User: What is the target?

Advisor: It is subunit G of carbon monoxide dehydrogenase from a Trueperaceae bacterium, or possibly one domain of it. The site is a largely hydrophobic surface formed by strands and helices.

User: The target sequence is: MKLNYDGQEQINADYDAVWAFINNPEKVAKCLPDVEKLEITGDKSFTAHVKVGVGPVRGRFKFDVGLEPDAENNKMNVNLRGGGLGTAIDLTAGANIAQQQEQTQLDWQGEAVVRGPAATVGARVLDRKARELITHVFAEVKRNIDEEQA

The starting design, a 94-residue minibinder with two helices, is: QEEEEEEEEGEEEAAAILAVLIAIAIVIGIFISYAIVAAVERRERRRRRRGERRRRRRERERRRRRRILRAAISGARLAIRLAQDFMESLLRDQ

Structure prediction before any mutation:
């Protein structure tokens, strides 16, 4: 099963506030050590271990992540492979950054290949939930940027 | 037996949704963090004087790569947390 998504988002200019928010030790310390572990595996790679308990679904997911930044061209490519609970995912994504005055435009696209018994889930359901999550994440980041600037 | 099969299909669907959402959250967190690093570096570049370009390019590029990797990890951690909160909210509203 293949999923394709893309999007565009504008991010406001005070990156010192966003940077401080992302690297806030108190917010990071609230994560339980065994719930999420992100371990460096190379100079451009890390492994994410995610432990999930949502309703009746419990388990562990492991994702190997490779980064291919191209700062001279304002591009970033990401390759992710992993899964859990019988589901395997291979995701390839890229982003372009365009900067205008005080705003940063982020254009991204990606393709995910989902494998396993759960790959019988309709692509439309997965796409809808994925788009809802993407919207949620951007909205939460923007809300936190605005609070830091106030 | 038909009821057991329906329950297993529901759990498999939830597992697939969670796996996809976590993977996407990681990638989106990485992209957000990369955009922030690029903006910070643009501001630093604007502040630099011409003479400060004596630093070796290779050392500057290594620092940039380490900065990007650390930012991507922080962004991914945040996005994973947001995805978990999002999924818990969806299940409570059902």
């Amino acid at each position: 099963m293949k999923l394709n998504y893309d999007g565009q988002e504008q991010i406001n200019a005070d990156y010192d506030a966003v940077w401080a928010f992302i690297n806030n030790p108190e917010k990071v310390a609230k994560c339980l050590p065994d719930v999420e572990k992100l371990e460096i595996t190379g100079d451009k790679s890390f492994t994410a271990h995610v432990k999930v308990g949502v309703g009746p679904v419990r388990g562990r997911f492991k994702f190997d992540v490779g980064l291919e930044p191209d700062a001279e061209n304002n591009k970033m490519n990401v390759n992710l492979r992993g899964g859990g609970l019988g589901t395997a995912i291979d995701l390839t994504a890229g982003a372009n950054i365009a900067q205008q005055q005080e705003q940063t435009q982020l254009d991204w696209q990606g393709e995910a290949v989902v494998r396993g018994p759960a790959a019988t889930v309709g692509a439309r359901v997965l796409d809808r939930k994925a788009r809802e999550l993407i919207t949620h994440v951007f909205a939460e980041v923007k809300r936190n940027i605005d609070e830091e600037q106030a | 037996q038909e009821e057991e099969e329906e329950e297993e299909e529901g759990e498999e669907e939830a597992a697939a949704i969670l796996a996809v959402l976590i993977a996407i959250a990681i990638v989106i967190g990485i992209f957000i963090s990369y955009a922030i690093v690029a903006a910070v570096e643009r501001r630093e570049r604007r502040r630099r004087r011409r003479g400060e370009r004596r630093r070796r390019r290779r050392e500057r590029e290594r620092r940039r790569r380490r900065r990007i990797l650390r930012a991507a990890i922080s962004g991914a951690r945040l996005a994973i947390r947001l995805a978990q909160d999002f999924m818990e909210s969806l299940l409570r509203d059902q």

How certain are the answers?

Advisor: Structures and binding effects alike are computed, and none has been tested experimentally. Each round modifies the best design so far, called the reference. Substituted residues belong to the binder, and their contact partners to the target.

User: Does Ala14Arg+Ala15Lys+Ile17Trp+Leu82Tyr damage the interface? Ala14 grazes Val57, Ala15 touches Leu85, Ile17 meets Leu126 and Lys129, and Leu82 meets Val137 and Glu140.

Advisor: No, predicted binding holds, and the reference stays. Lys15 and Trp17 keep the old partners, while Arg14 finds no steady one. Tyr82 hydrogen-bonds to Asn144 but leaves Val137, so gains and losses may cancel.

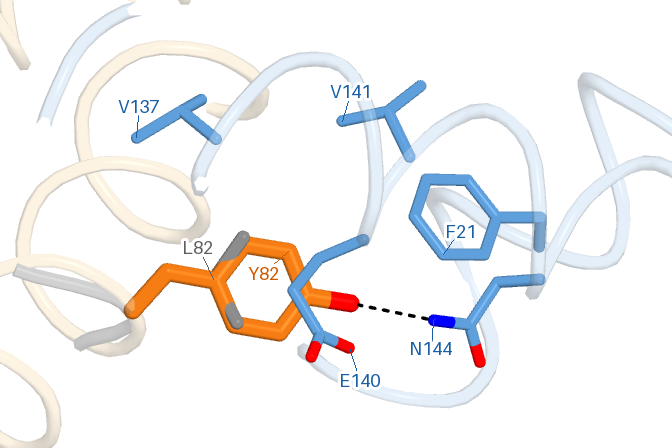
Leu82Tyr near target Val137, Glu140 and Asn144, with the old side chain gray, the new orange and target residues blue. These views use one predicted model apiece and draw its polar contacts as dashes; the description keeps to bonds found in a majority of the models.

User: Is binding gained or reduced with Ala19Ser+Arg67Tyr+Ala76Ile+Phe86Tyr? Ala19 contacts Phe61 and Thr87, Arg67 Trp19, Ala76 Phe46, and Phe86 Glu132, Leu133 and His136.

Advisor: Reduced, in the prediction. Most partners remain. Ser19 hydrogen-bonds to the Gly84 backbone, and Tyr86 to Glu132 while losing His136. The new bonds may not repay the cost of drawing hydroxyls out of water.

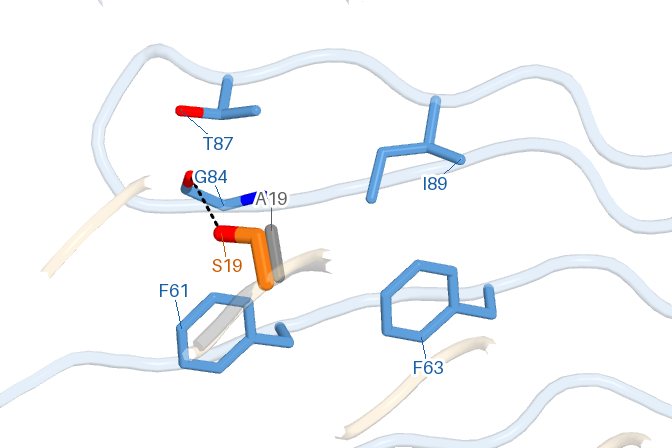
Ala19Ser beside target Phe61, Gly84 and Thr87.

User: Should Ile22Val+Ile28Arg+Leu69Glu+Leu91Ala be avoided? Ile22 lies against Val50, Phe61 and Phe63, and Ile28 against Trp108, Ile134, Val137 and Phe138. Leu69 touches Ile40 and Asp43, and Leu91 touches Val54.

Advisor: Yes, predicted binding drops sharply, with no reliable placement of the binder. Plausibly, Arg28 forces a charge among hydrophobic residues, Glu69 repels Asp43, and the smaller side chains leave gaps.

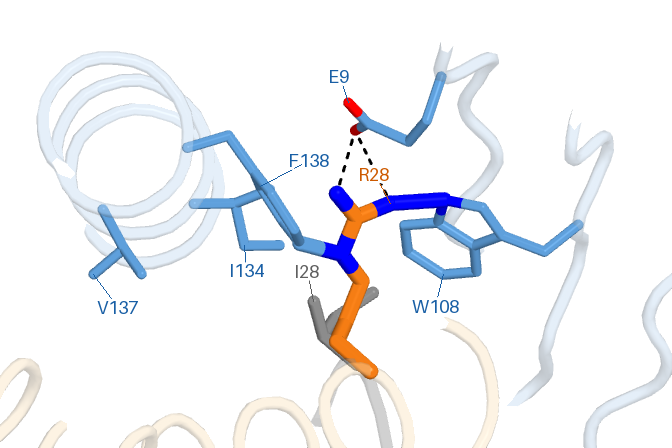
Ile28Arg with target Trp108, Ile134, Val137 and Phe138.

User: Would Phe31Met+Ile73Met+Ser74Pro+Ile80Val make a stronger or weaker candidate? Phe31 spans strand residues including Met76, Val78, Leu106 and Trp108. Ile73 meets Leu38, Ile40 and Phe46, Ser74 meets Ile22, and Ile80 meets Glu36 and Val50.

Advisor: Much weaker, the models suggest. Met73 and Pro74 retain their partners, but Met31 loses Met76, Val78 and Leu106, and Val80 loses Glu36. Methionine probably fills the ring's space poorly, and proline may distort the second helix.

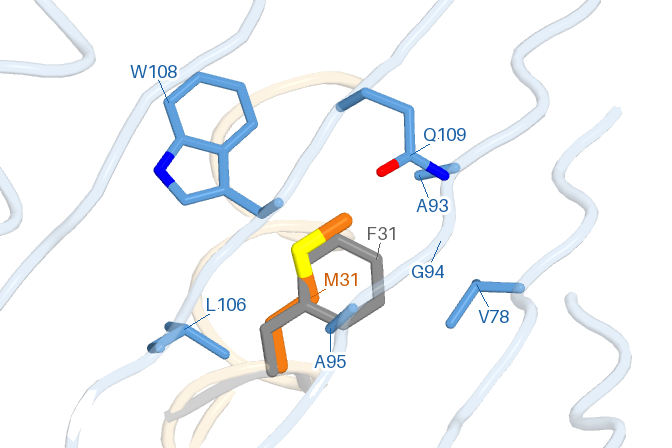
Phe31Met among target Val78, Ala93, Leu106 and Trp108.

User: Does Ile28Leu+Ala38Leu+Ala39Pro+Gln84Thr harm the interface? Ile28 sits by Trp108 and Phe138, and Ala39 by Tyr15. Ala38's backbone hydrogen-bonds to Gln99, and Gln84 bonds to Lys51's backbone.

Advisor: No, modeled binding is about level, so the start remains the reference. Leu28 loses only Trp108, Leu38 reaches Ala71, Asn74 and Ile97, Pro39 meets Gln99, and Thr84 grazes Val52. New packing may offset the lost hydrogen bonds and binder Arg43's lost salt bridge to Asp16.

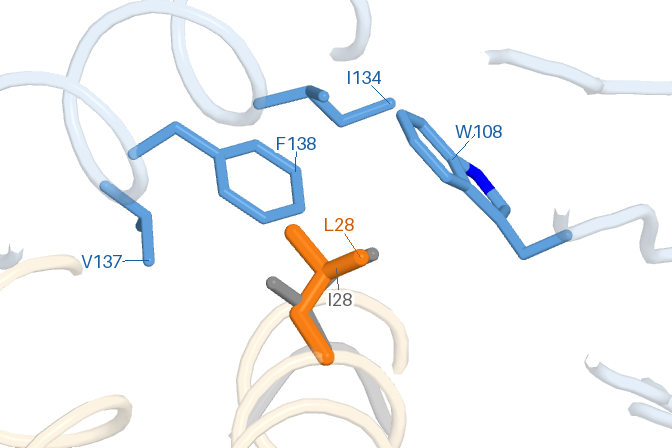
Ile28Leu with target Trp108, Ile134, Val137 and Phe138.

User: Does Glu12Leu+Glu13Tyr+Ile73Phe+Phe86Arg raise or lower binding? Glu12 touches Ala118 and Glu13 Val121; Ile73 reaches Phe46, and Phe86 covers Glu132, Leu133 and His136.

Advisor: It lowers predicted binding. Leu12 shifts to Pro117, and Tyr13 keeps Val121. Phe73 trades Phe46 for Glu39, while Arg86 hydrogen-bonds to His136 but leaves Glu132 and Leu133. Lost hydrophobic packing is a likely cause.

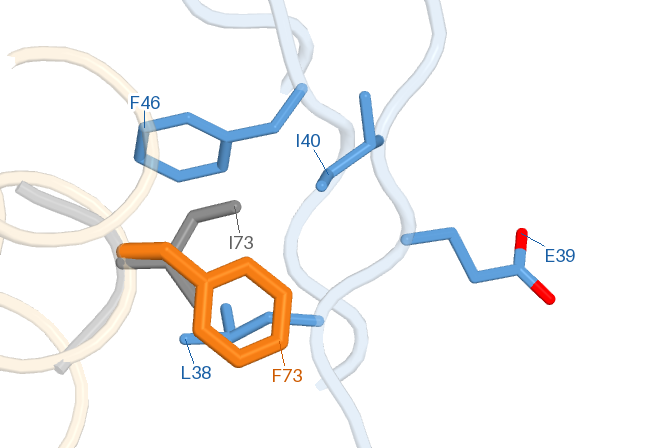
Ile73Phe beside target Leu38, Glu39, Ile40 and Phe46.

User: Is Ala25Gln+Ile26Thr+Glu61Leu+Ala76Leu one to avoid? Ala25 skims Leu133, Ile26 contacts Phe63 and Leu80, Glu61 has no steady partner, and Ala76 faces Phe46.

Advisor: Yes, computed binding falls steeply. Gln25 meets Leu133 and Val137, Thr26 loses Phe63, Leu61 stays unpartnered, and Leu76 keeps Phe46. Binder Ile22 also loses Val50. Polar groups in hydrophobic surroundings, or crowding at 76, could be responsible.

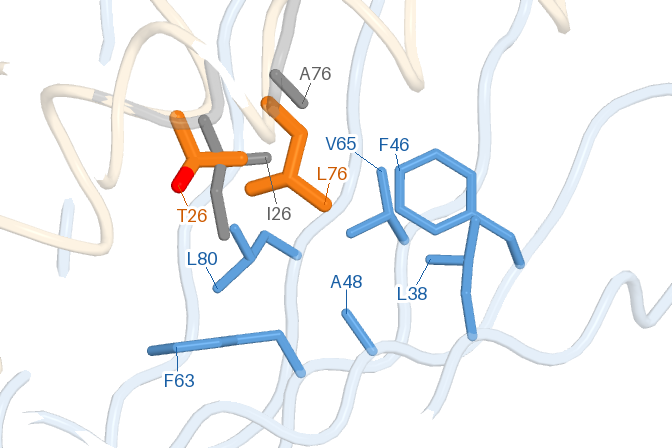
Ile26Thr and Ala76Leu near target Phe46, Phe63 and Leu80.

User: Would Ala39Leu alone be a stronger or weaker candidate? Ala39 rests on Tyr15.

Advisor: Neither; it is predicted to be equivalent and is not kept. Leu39 adds Gln99, but binder Ile36 loses Tyr15, suggesting that extra bulk here mostly redistributes packing.

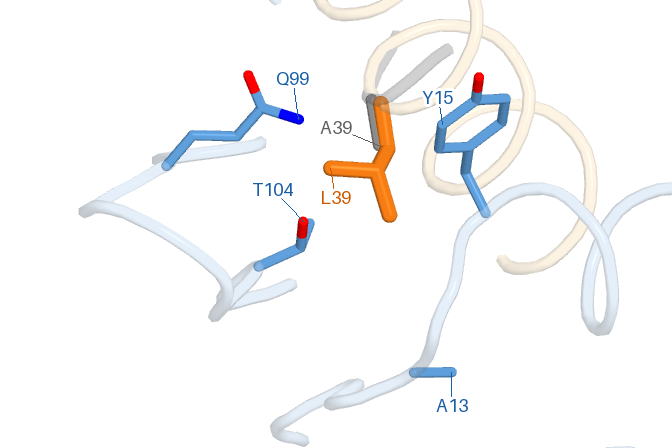
Ala39Leu near target Tyr15 and Gln99.

User: Does Gln84Ile damage the interface? Gln84 hydrogen-bonds to the backbone of Lys51.

Advisor: No, it is predicted to benefit binding and becomes the reference. Ile84 gives up that bond and settles against Val52, while binder Glu11 gains Pro56. A hydrophobic side chain apparently suits this valine-rich strand. The smaller, more polar threonine only grazed it, in a round without net gain.

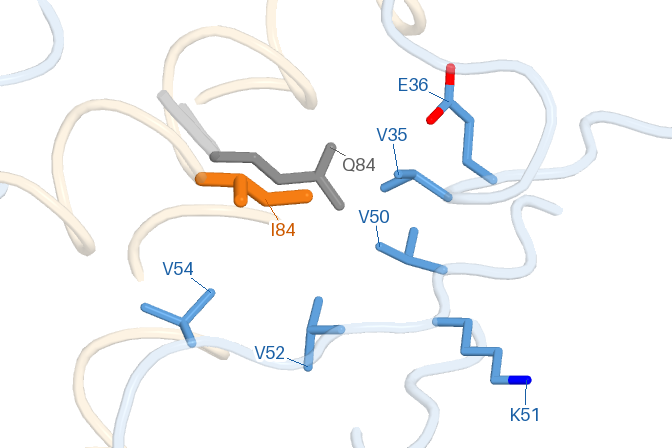
Gln84Ile beside target Val50, Lys51 and Val52.

User: Is binding gained or reduced with Leu18Asp+Ile28Pro+Ala76Tyr+Arg77Leu? Leu18 contacts Val52, Val57 and Phe61, Ile28 the patch around Trp108, Ala76 Phe46, and Arg77 Val28, Glu36 and Leu38.

Advisor: Reduced, by the models. Leu77 gains Ala29, Leu32 and Val35, and Tyr76 keeps Phe46, but Asp18 makes only glancing contact and Pro28 retains just Val137 and Phe138. A carboxylate on a nonpolar patch and a mid-helix proline probably outweigh the gains.

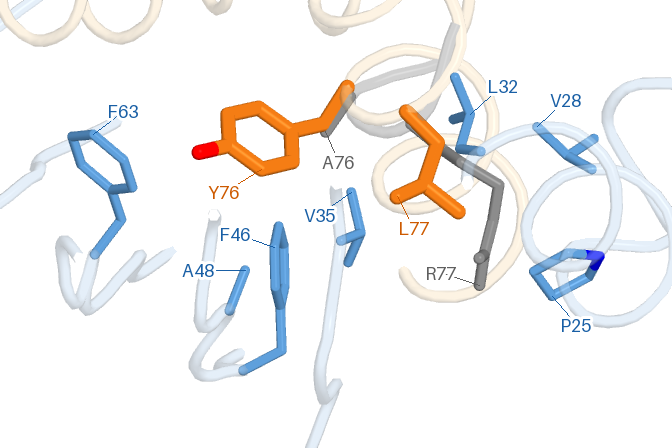
Arg77Leu and Ala76Tyr near target Val28, Leu32, Val35 and Phe46.

User: Should Val20Leu+Ala76Lys+Arg81Lys+Phe86Val be avoided? Val20 touches Ile89 and Val114, Ala76 Phe46, Arg81 Leu32, and Phe86 Glu132, Leu133 and His136.

Advisor: Yes, expected binding drops a long way. Leu20 switches to Leu126, Lys81 to Cys31, and Val86 loses Glu132. Lys76 brings a charged side chain against Phe46, which may be costly. Every larger residue tried at 76 accompanies a predicted decline, though never as a lone substitution.

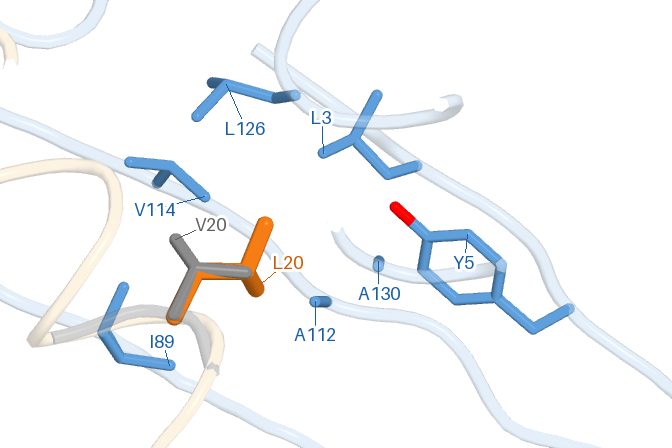
Val20Leu among target Ile89, Val114 and Leu126.

User: Would Ala19Thr be stronger or weaker? Ala19 lies against Phe61 and Thr87.

Advisor: Neither; the prediction is level, and the reference stands. Thr19 adds Phe63 and Gly83, while binder Val20 loses Ile89. The position seems to tolerate a small hydroxyl-bearing residue, so the earlier serine need not explain its round's decline.

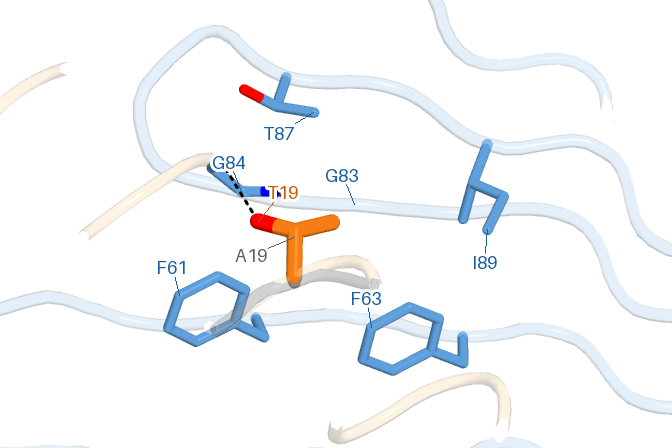
Ala19Thr near target Phe61, Phe63, Gly83 and Thr87.

User: Does Glu12Gln hurt the interface? Glu12 now just brushes Pro117.

Advisor: No, modeled binding holds, without displacing the reference. Gln12 is similarly loose against Ala118, so charge probably matters little at this edge.

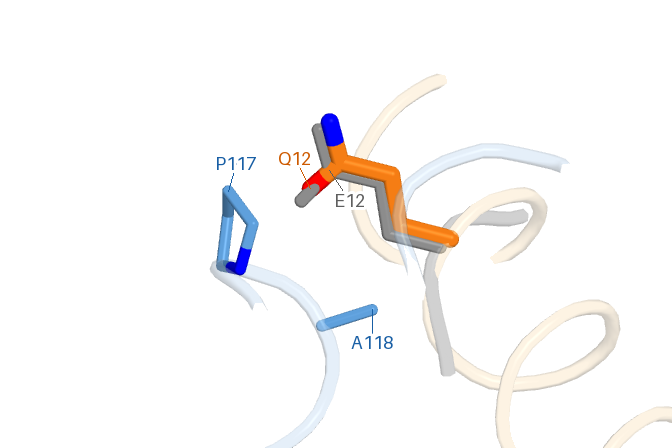
Glu12Gln near target Pro117 and Ala118.

User: Is binding gained or reduced with Ile17Asn+Ala25Pro+Ala38Ser+Ile73Asn? Ile17 meets Leu126 and Lys129, Ala25 skims Leu133, Ala38's backbone bonds to Gln99, and Ile73 meets Leu38, Ile40 and Phe46.

Advisor: Greatly reduced in the prediction, which yields no trustworthy binding arrangement. The asparagines likely spoil hydrophobic packing on both binder helices, and Pro25 may kink the first.

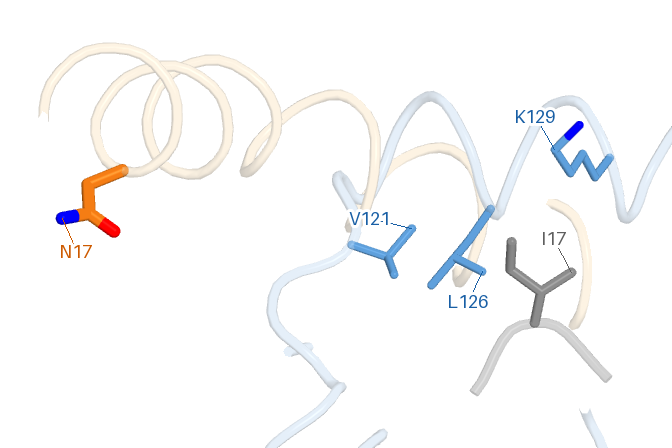
Ile17Asn overlaid on the reference pose, with target Val121, Leu126 and Lys129.

User: Should Glu9Phe+Leu18Phe+Tyr34Phe+Ala38Leu be avoided? Glu9, in a loop, has no steady partner. Leu18 touches Val52, Val57 and Phe61. Tyr34 contacts Met76 and Ile97 and hydrogen-bonds to Lys75's backbone, while Ala38's backbone bonds to Gln99.

Advisor: No, it boosts predicted binding and becomes the reference. Phe9 reaches Val125 and Lys129, and Phe18 adds Val54. Phe34 loses its hydrogen bond but packs against Ala71 and Asn74. Leu38 joins it there, also touching Ile97 and keeping the Gln99 bond. Broader nonpolar coverage probably helps, although binder Ile84 loses Val52. No substitution can be credited alone, and Leu38 also appeared in a neutral round.

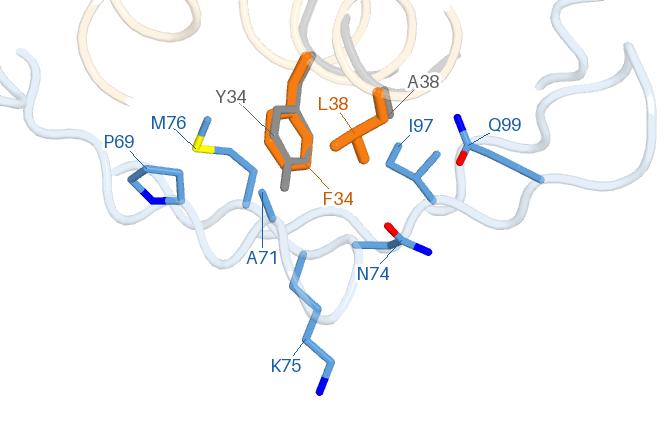
Tyr34Phe and Ala38Leu near target Ala71, Asn74, Ile97 and Gln99.

User: Would Ala15Gly+Ile26Trp+Val27Ala+Leu78Glu be stronger or weaker? Ala15 touches Leu85, Ile26 Phe63 and Leu80, Val27 Leu91, and Leu78 Phe21 and Val28.

Advisor: Far weaker, the models indicate. Gly15 and Ala27 make only faint contact, and Glu78 abandons its hydrophobic partners for Lys27. Trp26 adds Phe46 and Ala48, but binder Ile22 loses Val50. Gaps and crowding together may unsettle the interface.

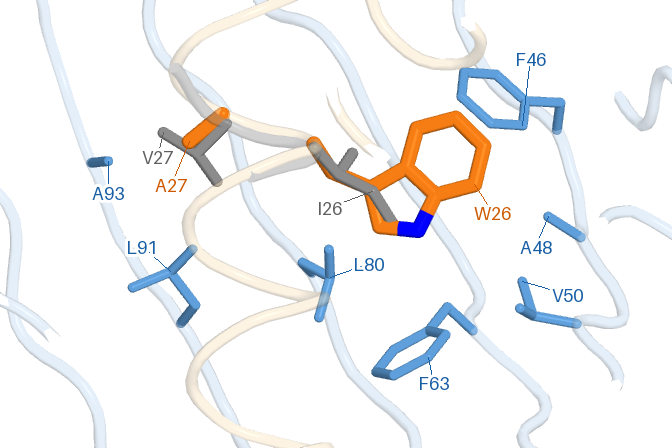
Ile26Trp and Val27Ala among target Phe46, Phe63, Leu80 and Leu91.

User: Which design comes out best?

Advisor: The one carrying Gln84Ile plus Glu9Phe+Leu18Phe+Tyr34Phe+Ala38Leu. It is predicted to bind far better than the start, with a confidently modeled interface.

Its sequence is: QEEEEEEEFGEEEAAAIFAVLIAIAIVIGIFISFAIVLAVERRERRRRRRGERRRRRRERERRRRRRILRAAISGARLAIRLAIDFMESLLRDQ

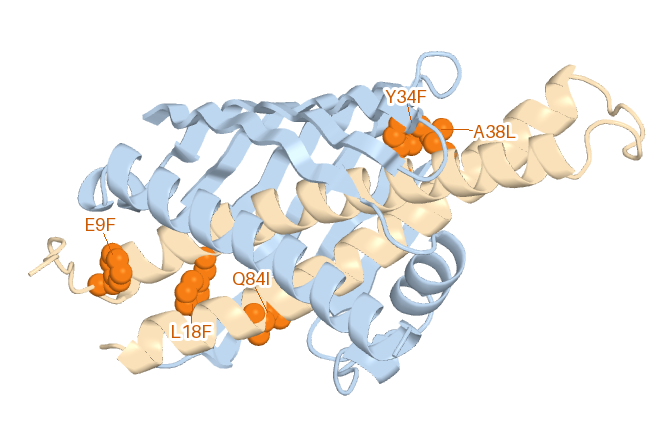
The final complex, with the target pale blue, the binder pale orange and side chains differing from the start as orange spheres.

User: What does this target want from a binder?

Advisor: The predictions favor a long hydrophobic first helix. Binder Ile22 and Ile26 cover target Phe63, position 28 takes isoleucine or leucine against Phe138, and Phe31 spans the strands near Trp108. On the second helix, they favor keeping Ile73 and a small residue at 76 against Phe46, Leu78 against Phe21, and Phe86 against Leu133.

Predicted gains come from hydrophobic side chains extending that surface: isoleucine at binder position 84, and phenylalanines at 9, 18 and 34 together with leucine at 38. Positions 12, 19 and 39 tolerate the single substitutions tried, without benefit.

The predictions disfavor charged or polar replacements at the main hydrophobic contacts, smaller residues there, mid-helix prolines and bulk at 76. Those warnings all rest on combined substitutions, so each one's share remains uncertain.